The target was a carrier domain-containing protein from Streptomyces: MAEQLIVDALVRLIVRHFEMDPAQLSADSNLQHLGLDSIALAELLVVVEEETGIEVPLTDQAMPAGPEVTLAAVADYVARFTDESTRAVLHTLAAAPADVDA

The starting nanobody, numbered sequentially along its chain, was: DVQLVESGGGLVQPGGSLRLSCAASGFTVGTNSYGWFRQAPGKEREFIGAIYARNGRTFYAVSVKGRFTISRDNSKNTLYLQMNSLRPEDTAVYYCAAVLSGDDDDSGWTIYWGQGTLVTVSS

The predicted pose of the binder on its target:
């Protein structure tokens, strides 16, 4: 189950870092259709760690892979490494102003 | 055929530096993203950094950021990893990897791996 808090945080990071339109992003979004290959996913996860402190393993066996990977699958992966302190940071990130509300 | 060949590994003291090379053949460097991975004994192969071929942007895993630098020489079709401030935890076989996609990203991509070069940081 993808947690909406984490999905919302990922959307904000993708909008800022990859300059994507938030209207095209949802939990169902397919990374490959967004043009985000496995290296771009590794970059996103590095940004997650830098912004939140969530230490997400970047191993080729652990990261979501394949043509079917959705934003929800990425959020599920991040959730496995989230704790109470990093969850508080996720709330701050997901609540960031304006760009996502459109 | 696509080939990636790493070289430059060796034994280095903690705090030291080492430069790895990855010679690419069978494809054009300017159309693909390249990354460096490493595999420590008994561990899974992990991502350490990449460079986008199209625009030269680089990014790094947090564990190596500020210490490792990726660069390339398109005229030699070669990718480099400059490793500084090495620690015993950096001991691993280092692999370069290339992500090749078809003309259309919708159909997917394939990762090609080199054979690896061993870096040992002795304590």
């Amino acid at each position: 189950m993808a947690e909406q808090l984490i999905v919302d945080a990922l959307v904000r990071l993708i909008v800022r870092h990859f300059e994507m339109d938030p209207a095209q992003l949802s939990a169902d979004s397919n990374l490959q259709h967004l043009g985000l290959d496995s290296i771009a996913l590794a970059e996103l996860l590095v940004v997650v760690e830098e912004e939140t402190g969530i230490e997400v393993p970047l191993t080729d066996q652990a990261m979501p892979a394949g043509p079917e990977v959705t934003l929800a699958a990425v959020a599920d992966y991040v959730a496995r490494f989230t704790d109470e302190s990093t969850r508080a940071v996720l709330h701050t990130l997901a609540a960031a102003p304006a760009d996502v509300d459109a | 055929d696509v080939q990636l060949v790493e070289s430059g590994g060796g034994l280095v003291q903690p705090g030291g530096s080492l430069r790895l090379s990855c010679a690419a053949s069978g494809f054009t460097v300017g159309t693909n993203s390249y990354g460096w991975f490493r595999q420590a004994p008994g561990k899974e192969r992990e991502f350490i950094g990449a460079i986008y071929a199209r625009n030269g942007r680089t990014f790094y895993a947090v564990s190596v950021k500020g210490r490792f630098t990726i660069s390339r020489d398109n005229s030699k079709n070669t990718l480099y990893l400059q490793m500084n401030s090495l620690r015993p935890e950096d001991t691993a076989v280092y692999y370069c990897a290339a992500v090749l996609s078809g003309d259309d990203d919708d159909s997917g991509w394939t990762i090609y791996w080199g054979q690896g070069t061993l870096v040992t940081v002795s304590s």

Every structure and binding outcome here came from prediction, and nothing was measured.

The first trial combined S33A, F59Y and G108A, and was predicted to weaken binding greatly. The binder's Ser33 and Phe59 had both rested against target Ile39, with Phe59 also reaching Glu43. The variant could not be placed reliably, so its contacts offered no explanation. The starting sequence remained the working design.

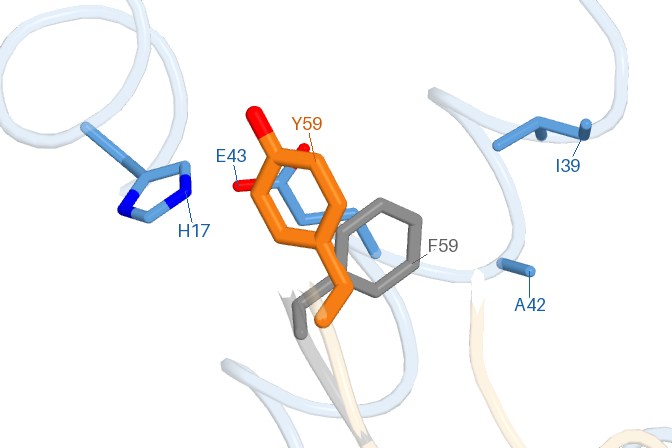
F59Y overlaid on the earlier pose, with the old side chain gray, the new one orange, and target His17, Ile39, Ala42 and Glu43 blue. These views use one predicted model apiece and draw its polar contacts as dashes; the text counts only contacts that most of the models share.

Next came G35Q, A50V and F59I, whose predicted effect was strongly negative. The binder's Gly35 and Ala50 had only grazed target Ile39. Larger side chains may have crowded it, but no dependable pose emerged, and the aromatic ring at 59 was gone too.

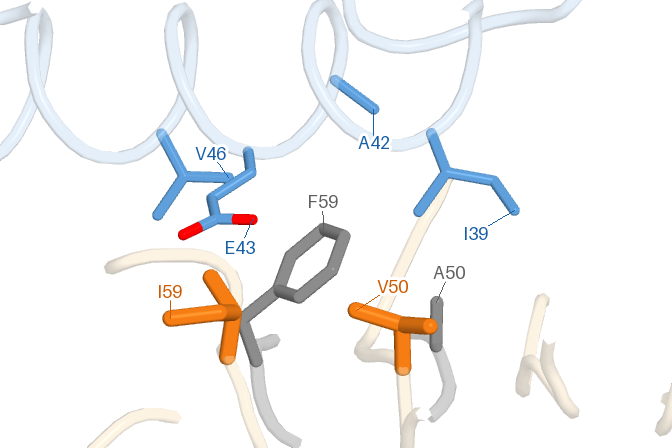
F59I and A50V beside target Ile39, Ala42, Glu43 and Val46.

In the third trial, A50S alone was predicted to strengthen binding. Where alanine had brushed target Ile39, serine offered a hydroxyl that hydrogen-bonded to target Glu43. The pose also shifted: binder Ser33 gained a hydrogen bond to target Asp37, while binder Glu44 let go of target Thr59 and Gln61. This became the working design.

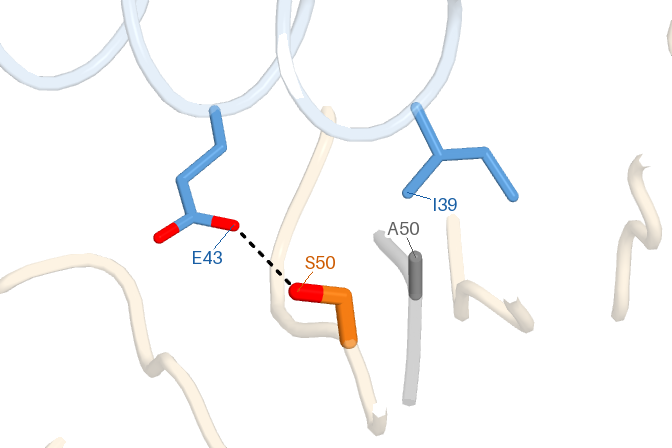
A50S with target Ile39 and Glu43.

S50R, F59S and S107H together had a negative predicted effect. The new arginine formed a salt bridge with target Glu43, but serine at 59 kept none of phenylalanine's packing on target His17, Glu43, Val46 and Val47. Perhaps a charge pair could not repay the loss of so broad a surface.

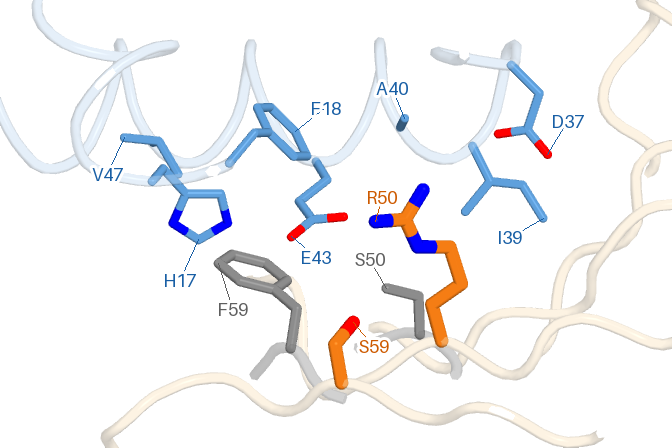
S50R and F59S among target His17, Ile39, Ala40, Glu43 and Val47.

The fifth trial, V99Y, was predicted to weaken binding sharply. Valine had lain against target Asp37 and Ile39, whereas tyrosine touched Asp37 and Ser38. Binder Phe47 lost Ile39 as well, suggesting that the large ring fitted poorly where a compact side chain had sat.

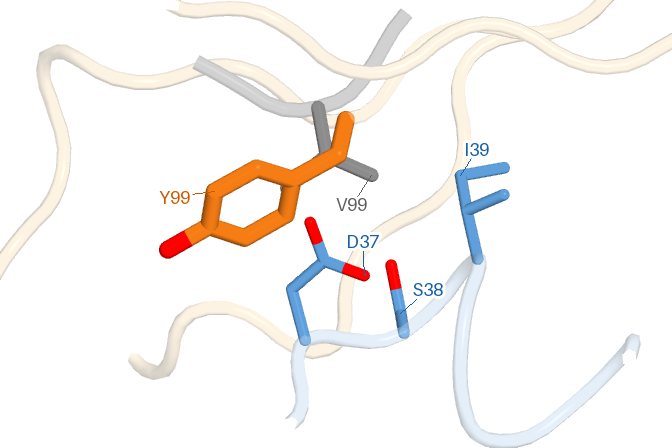
V99Y near target Asp37, Ser38 and Ile39.

For S33R, S50Y and A97L, the predicted effect was large and negative. The binder's two serines had hydrogen-bonded to target Asp37 and Glu43. All three replacements added bulk near target Ile39, so crowding was plausible, though there was no trustworthy pose to confirm it.

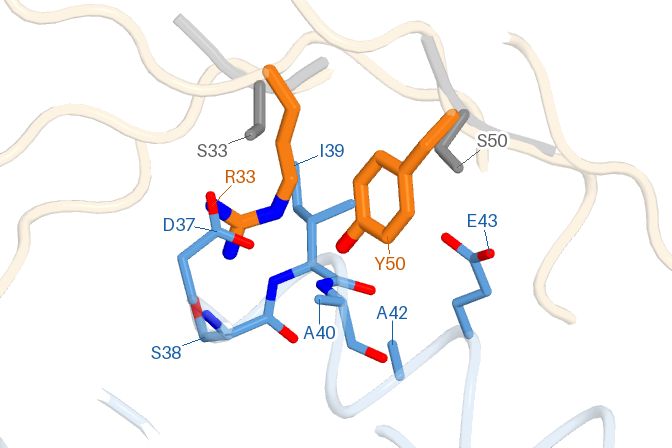
S50Y and S33R overlaid on the earlier pose, near target Asp37, Ile39 and Glu43.

The seventh trial brought S33I, Y52F and V99T, and was predicted to weaken binding. Isoleucine gave up serine's hydrogen bond to target Asp37, although threonine supplied another, and the ring at 52 moved from target Ala40 to Phe18. Binder Phe47 also lost target Ile39. No single mutation could be blamed.

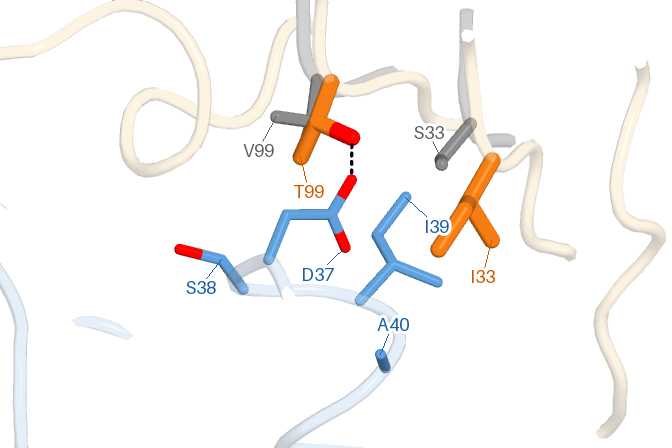
V99T and S33I with target Asp37, Ser38, Ile39 and Ala40.

Then came R54S, G108K and I111Y, with a positive predicted effect. In the binder's CDR3, Lys108 kept glycine's backbone hydrogen bond to target Ser38 and added packing on Gln32 and Asp37. Isoleucine at 111 had simply touched Ser38; tyrosine, with both a hydroxyl and a ring, hydrogen-bonded to it and reached target Ile39 and Asp60. Position 54 made no lasting contact either way. The credit could not be divided, and all three entered the working design.

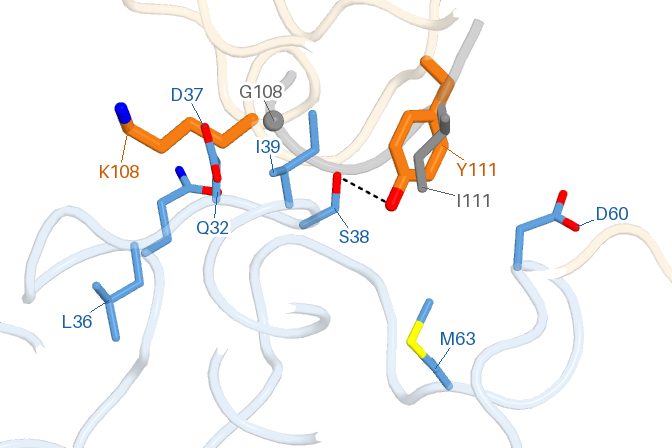
G108K and I111Y beside target Gln32, Asp37, Ser38, Ile39 and Asp60.

The ninth trial, S50A, was predicted to strengthen binding. The hydrogen bond to target Glu43 disappeared, but alanine now packed against target Ile39, and binder Phe59 gained Ile39 and Ala42. The opposite swap had helped earlier, so the preference here apparently depended on the three intervening mutations. Alanine returned to the working design.

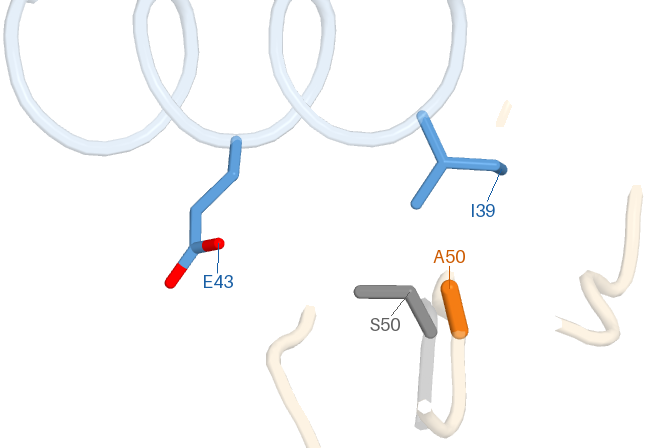
S50A with target Ile39 and Glu43.

D103Q left predicted binding essentially unchanged. Neither side chain at this CDR3 position held a contact with the target, which probably explained why removing the charge mattered little. The working design kept aspartate.

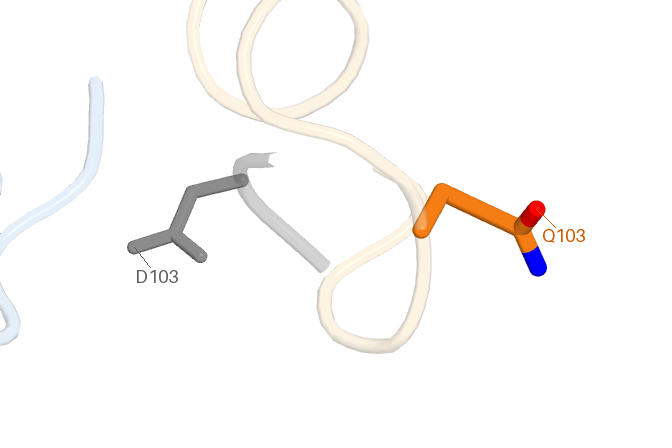
D103Q, with the old binder overlaid on the new pose and no target residue near enough to draw.

In the eleventh trial, F59L had a strongly negative predicted effect. This CDR2 phenylalanine had spanned Ile39, Ala42, Glu43 and Val46 along a target helix. Leucine reached only the latter two, suggesting that being hydrophobic was not enough without the ring's breadth.

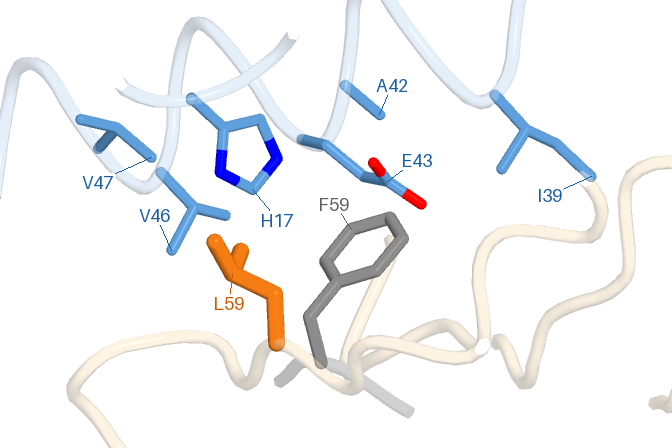
F59L facing target Ile39, Ala42, Glu43 and Val46.

F59M was predicted to weaken binding. Like leucine, methionine kept target Glu43 and Val46 but lost Ile39 and Ala42. Its flexibility may have made the penalty smaller, although the contacts did not distinguish the two.

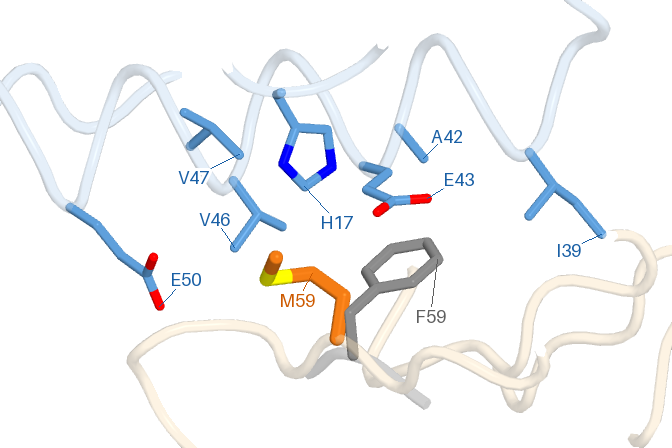
F59M alongside target Ile39, Ala42, Glu43 and Val46.

With F59H, the predicted effect was strongly negative. Histidine traded all of phenylalanine's contacts for target Val47, and binder Ala50 and Tyr52 both came away from target Ile39. A smaller, more polar ring seemed a poor match for this largely nonpolar patch.

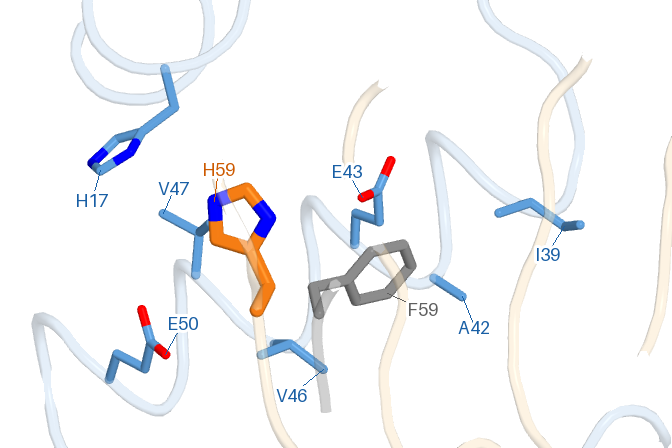
F59H near target Ile39, Ala42, Glu43, Val46 and Val47.

The fourteenth trial combined R57H, W109M and Y111L, and was predicted to weaken binding greatly. At 57, a salt bridge to target Glu43 became a hydrogen bond. Methionine found new partners, including target Leu31 and Leu41, but lacked tryptophan's hydrogen bond to Gln32, while leucine at 111 lost target Ile39. The added contacts apparently did not make up for those surrendered.

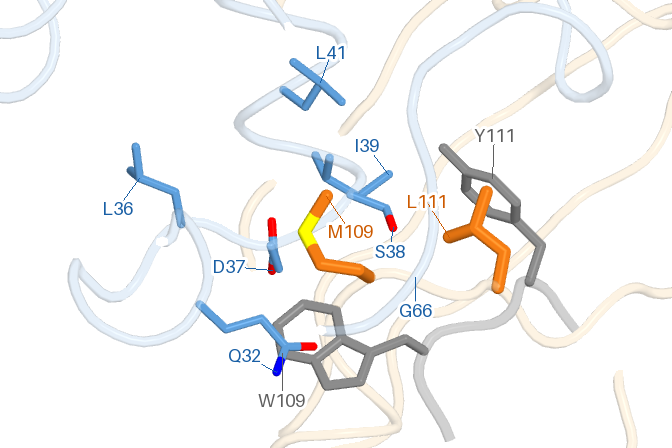
W109M and Y111L among target Gln32, Asp37, Ser38, Ile39 and Leu41.

R57K, D103H and Y111S had a negative predicted effect. Lysine preserved the salt bridge to target Glu43, and position 103 stayed out of contact. Serine, however, lost tyrosine's packing on target Ser38 and Ile39, making it the likeliest cause, though it was not tested alone.

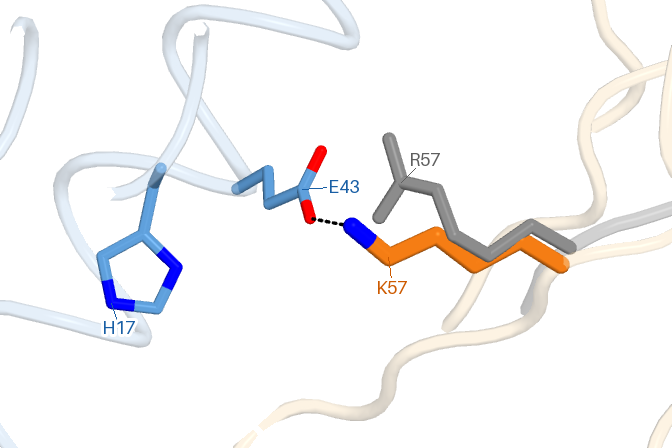
R57K with target His17 and Glu43.

The sixteenth trial, F59Y by itself, was predicted to weaken binding severely. Just one added hydroxyl left the binder without a reliable pose. Phenylalanine's close fit against the target helix may have left no room for a polar group.

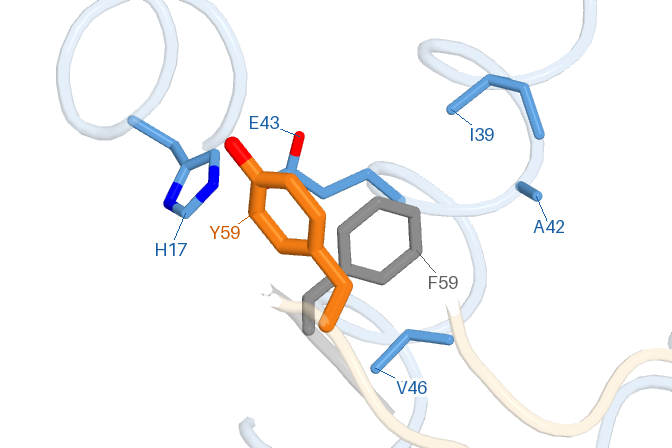
F59Y overlaid on the earlier pose, beside target Ile39, Ala42, Glu43 and Val46.

For V29I, D106A and Y111I, the predicted effect was strongly negative. Binder positions 29 and 106 had contributed little or no contact. Isoleucine at 111 lost target Ser38 and Ile39, and binder Trp109 lost its hydrogen bond to target Gln32. This again pointed toward the tyrosine without isolating it.

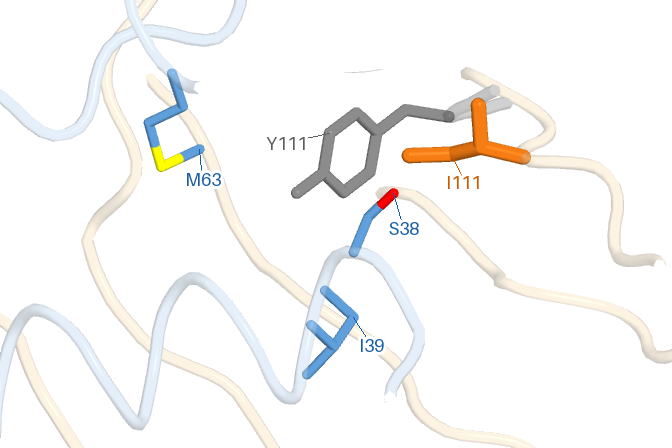
Y111I near target Ser38, Ile39 and Met63.

Y111R on its own was predicted to weaken binding. Arginine hydrogen-bonded to target Ser38 and formed a salt bridge with target Asp60, but neither it nor binder Ala50 packed against Ile39. Covering that hydrophobic target residue seemed to be worth more than the new polar contacts.

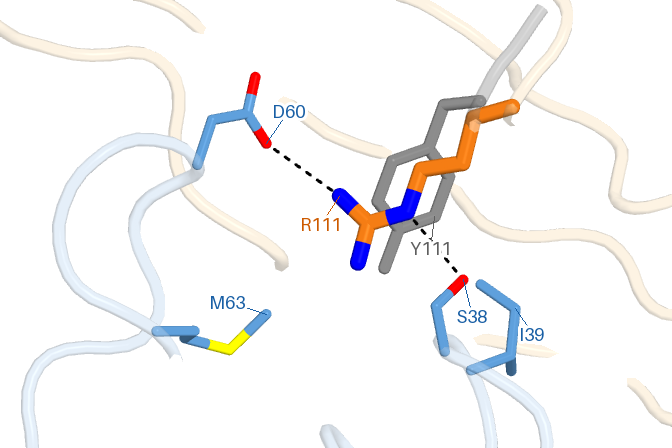
Y111R with target Ser38, Ile39, Asp60 and Met63.

The best design overall was thus the working design from the ninth trial. It differed from the start by R54S, G108K and I111Y, which together were predicted to strengthen binding greatly, and its interface was modelled with confidence.

Its sequence was: DVQLVESGGGLVQPGGSLRLSCAASGFTVGTNSYGWFRQAPGKEREFIGAIYASNGRTFYAVSVKGRFTISRDNSKNTLYLQMNSLRPEDTAVYYCAAVLSGDDDDSKWTYYWGQGTLVTVSS

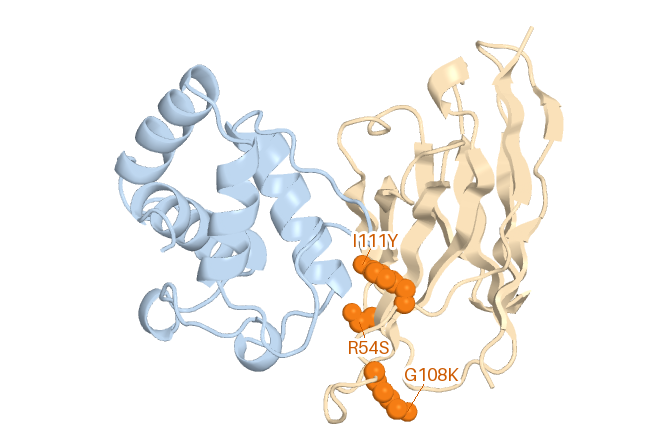
The final complex, with the target pale blue, the binder pale orange, and the side chains from R54S, G108K and I111Y as orange spheres.

So what did this target want from a binder? The predictions favored close packing around its Ile39, supplied by compact binder residues at 33, 50 and 99 and aromatic rings at 52, 59 and 111. Phenylalanine at 59 outperformed every single substitution tried, and every variant that replaced Tyr111 fared worse.

Around that center, the favored design paired binder Arg57 and Lys65 with target Glu43 and Glu50, and hydrogen-bonded binder Trp109 to target Gln32. Its framework residues Arg45 and Phe47, never varied, made backbone hydrogen bonds to target Asp60 and Leu58. The predictions argued against bulky side chains at the compact positions, against a smaller or more polar residue at 59, and against giving up hydrophobic packing to gain a salt bridge.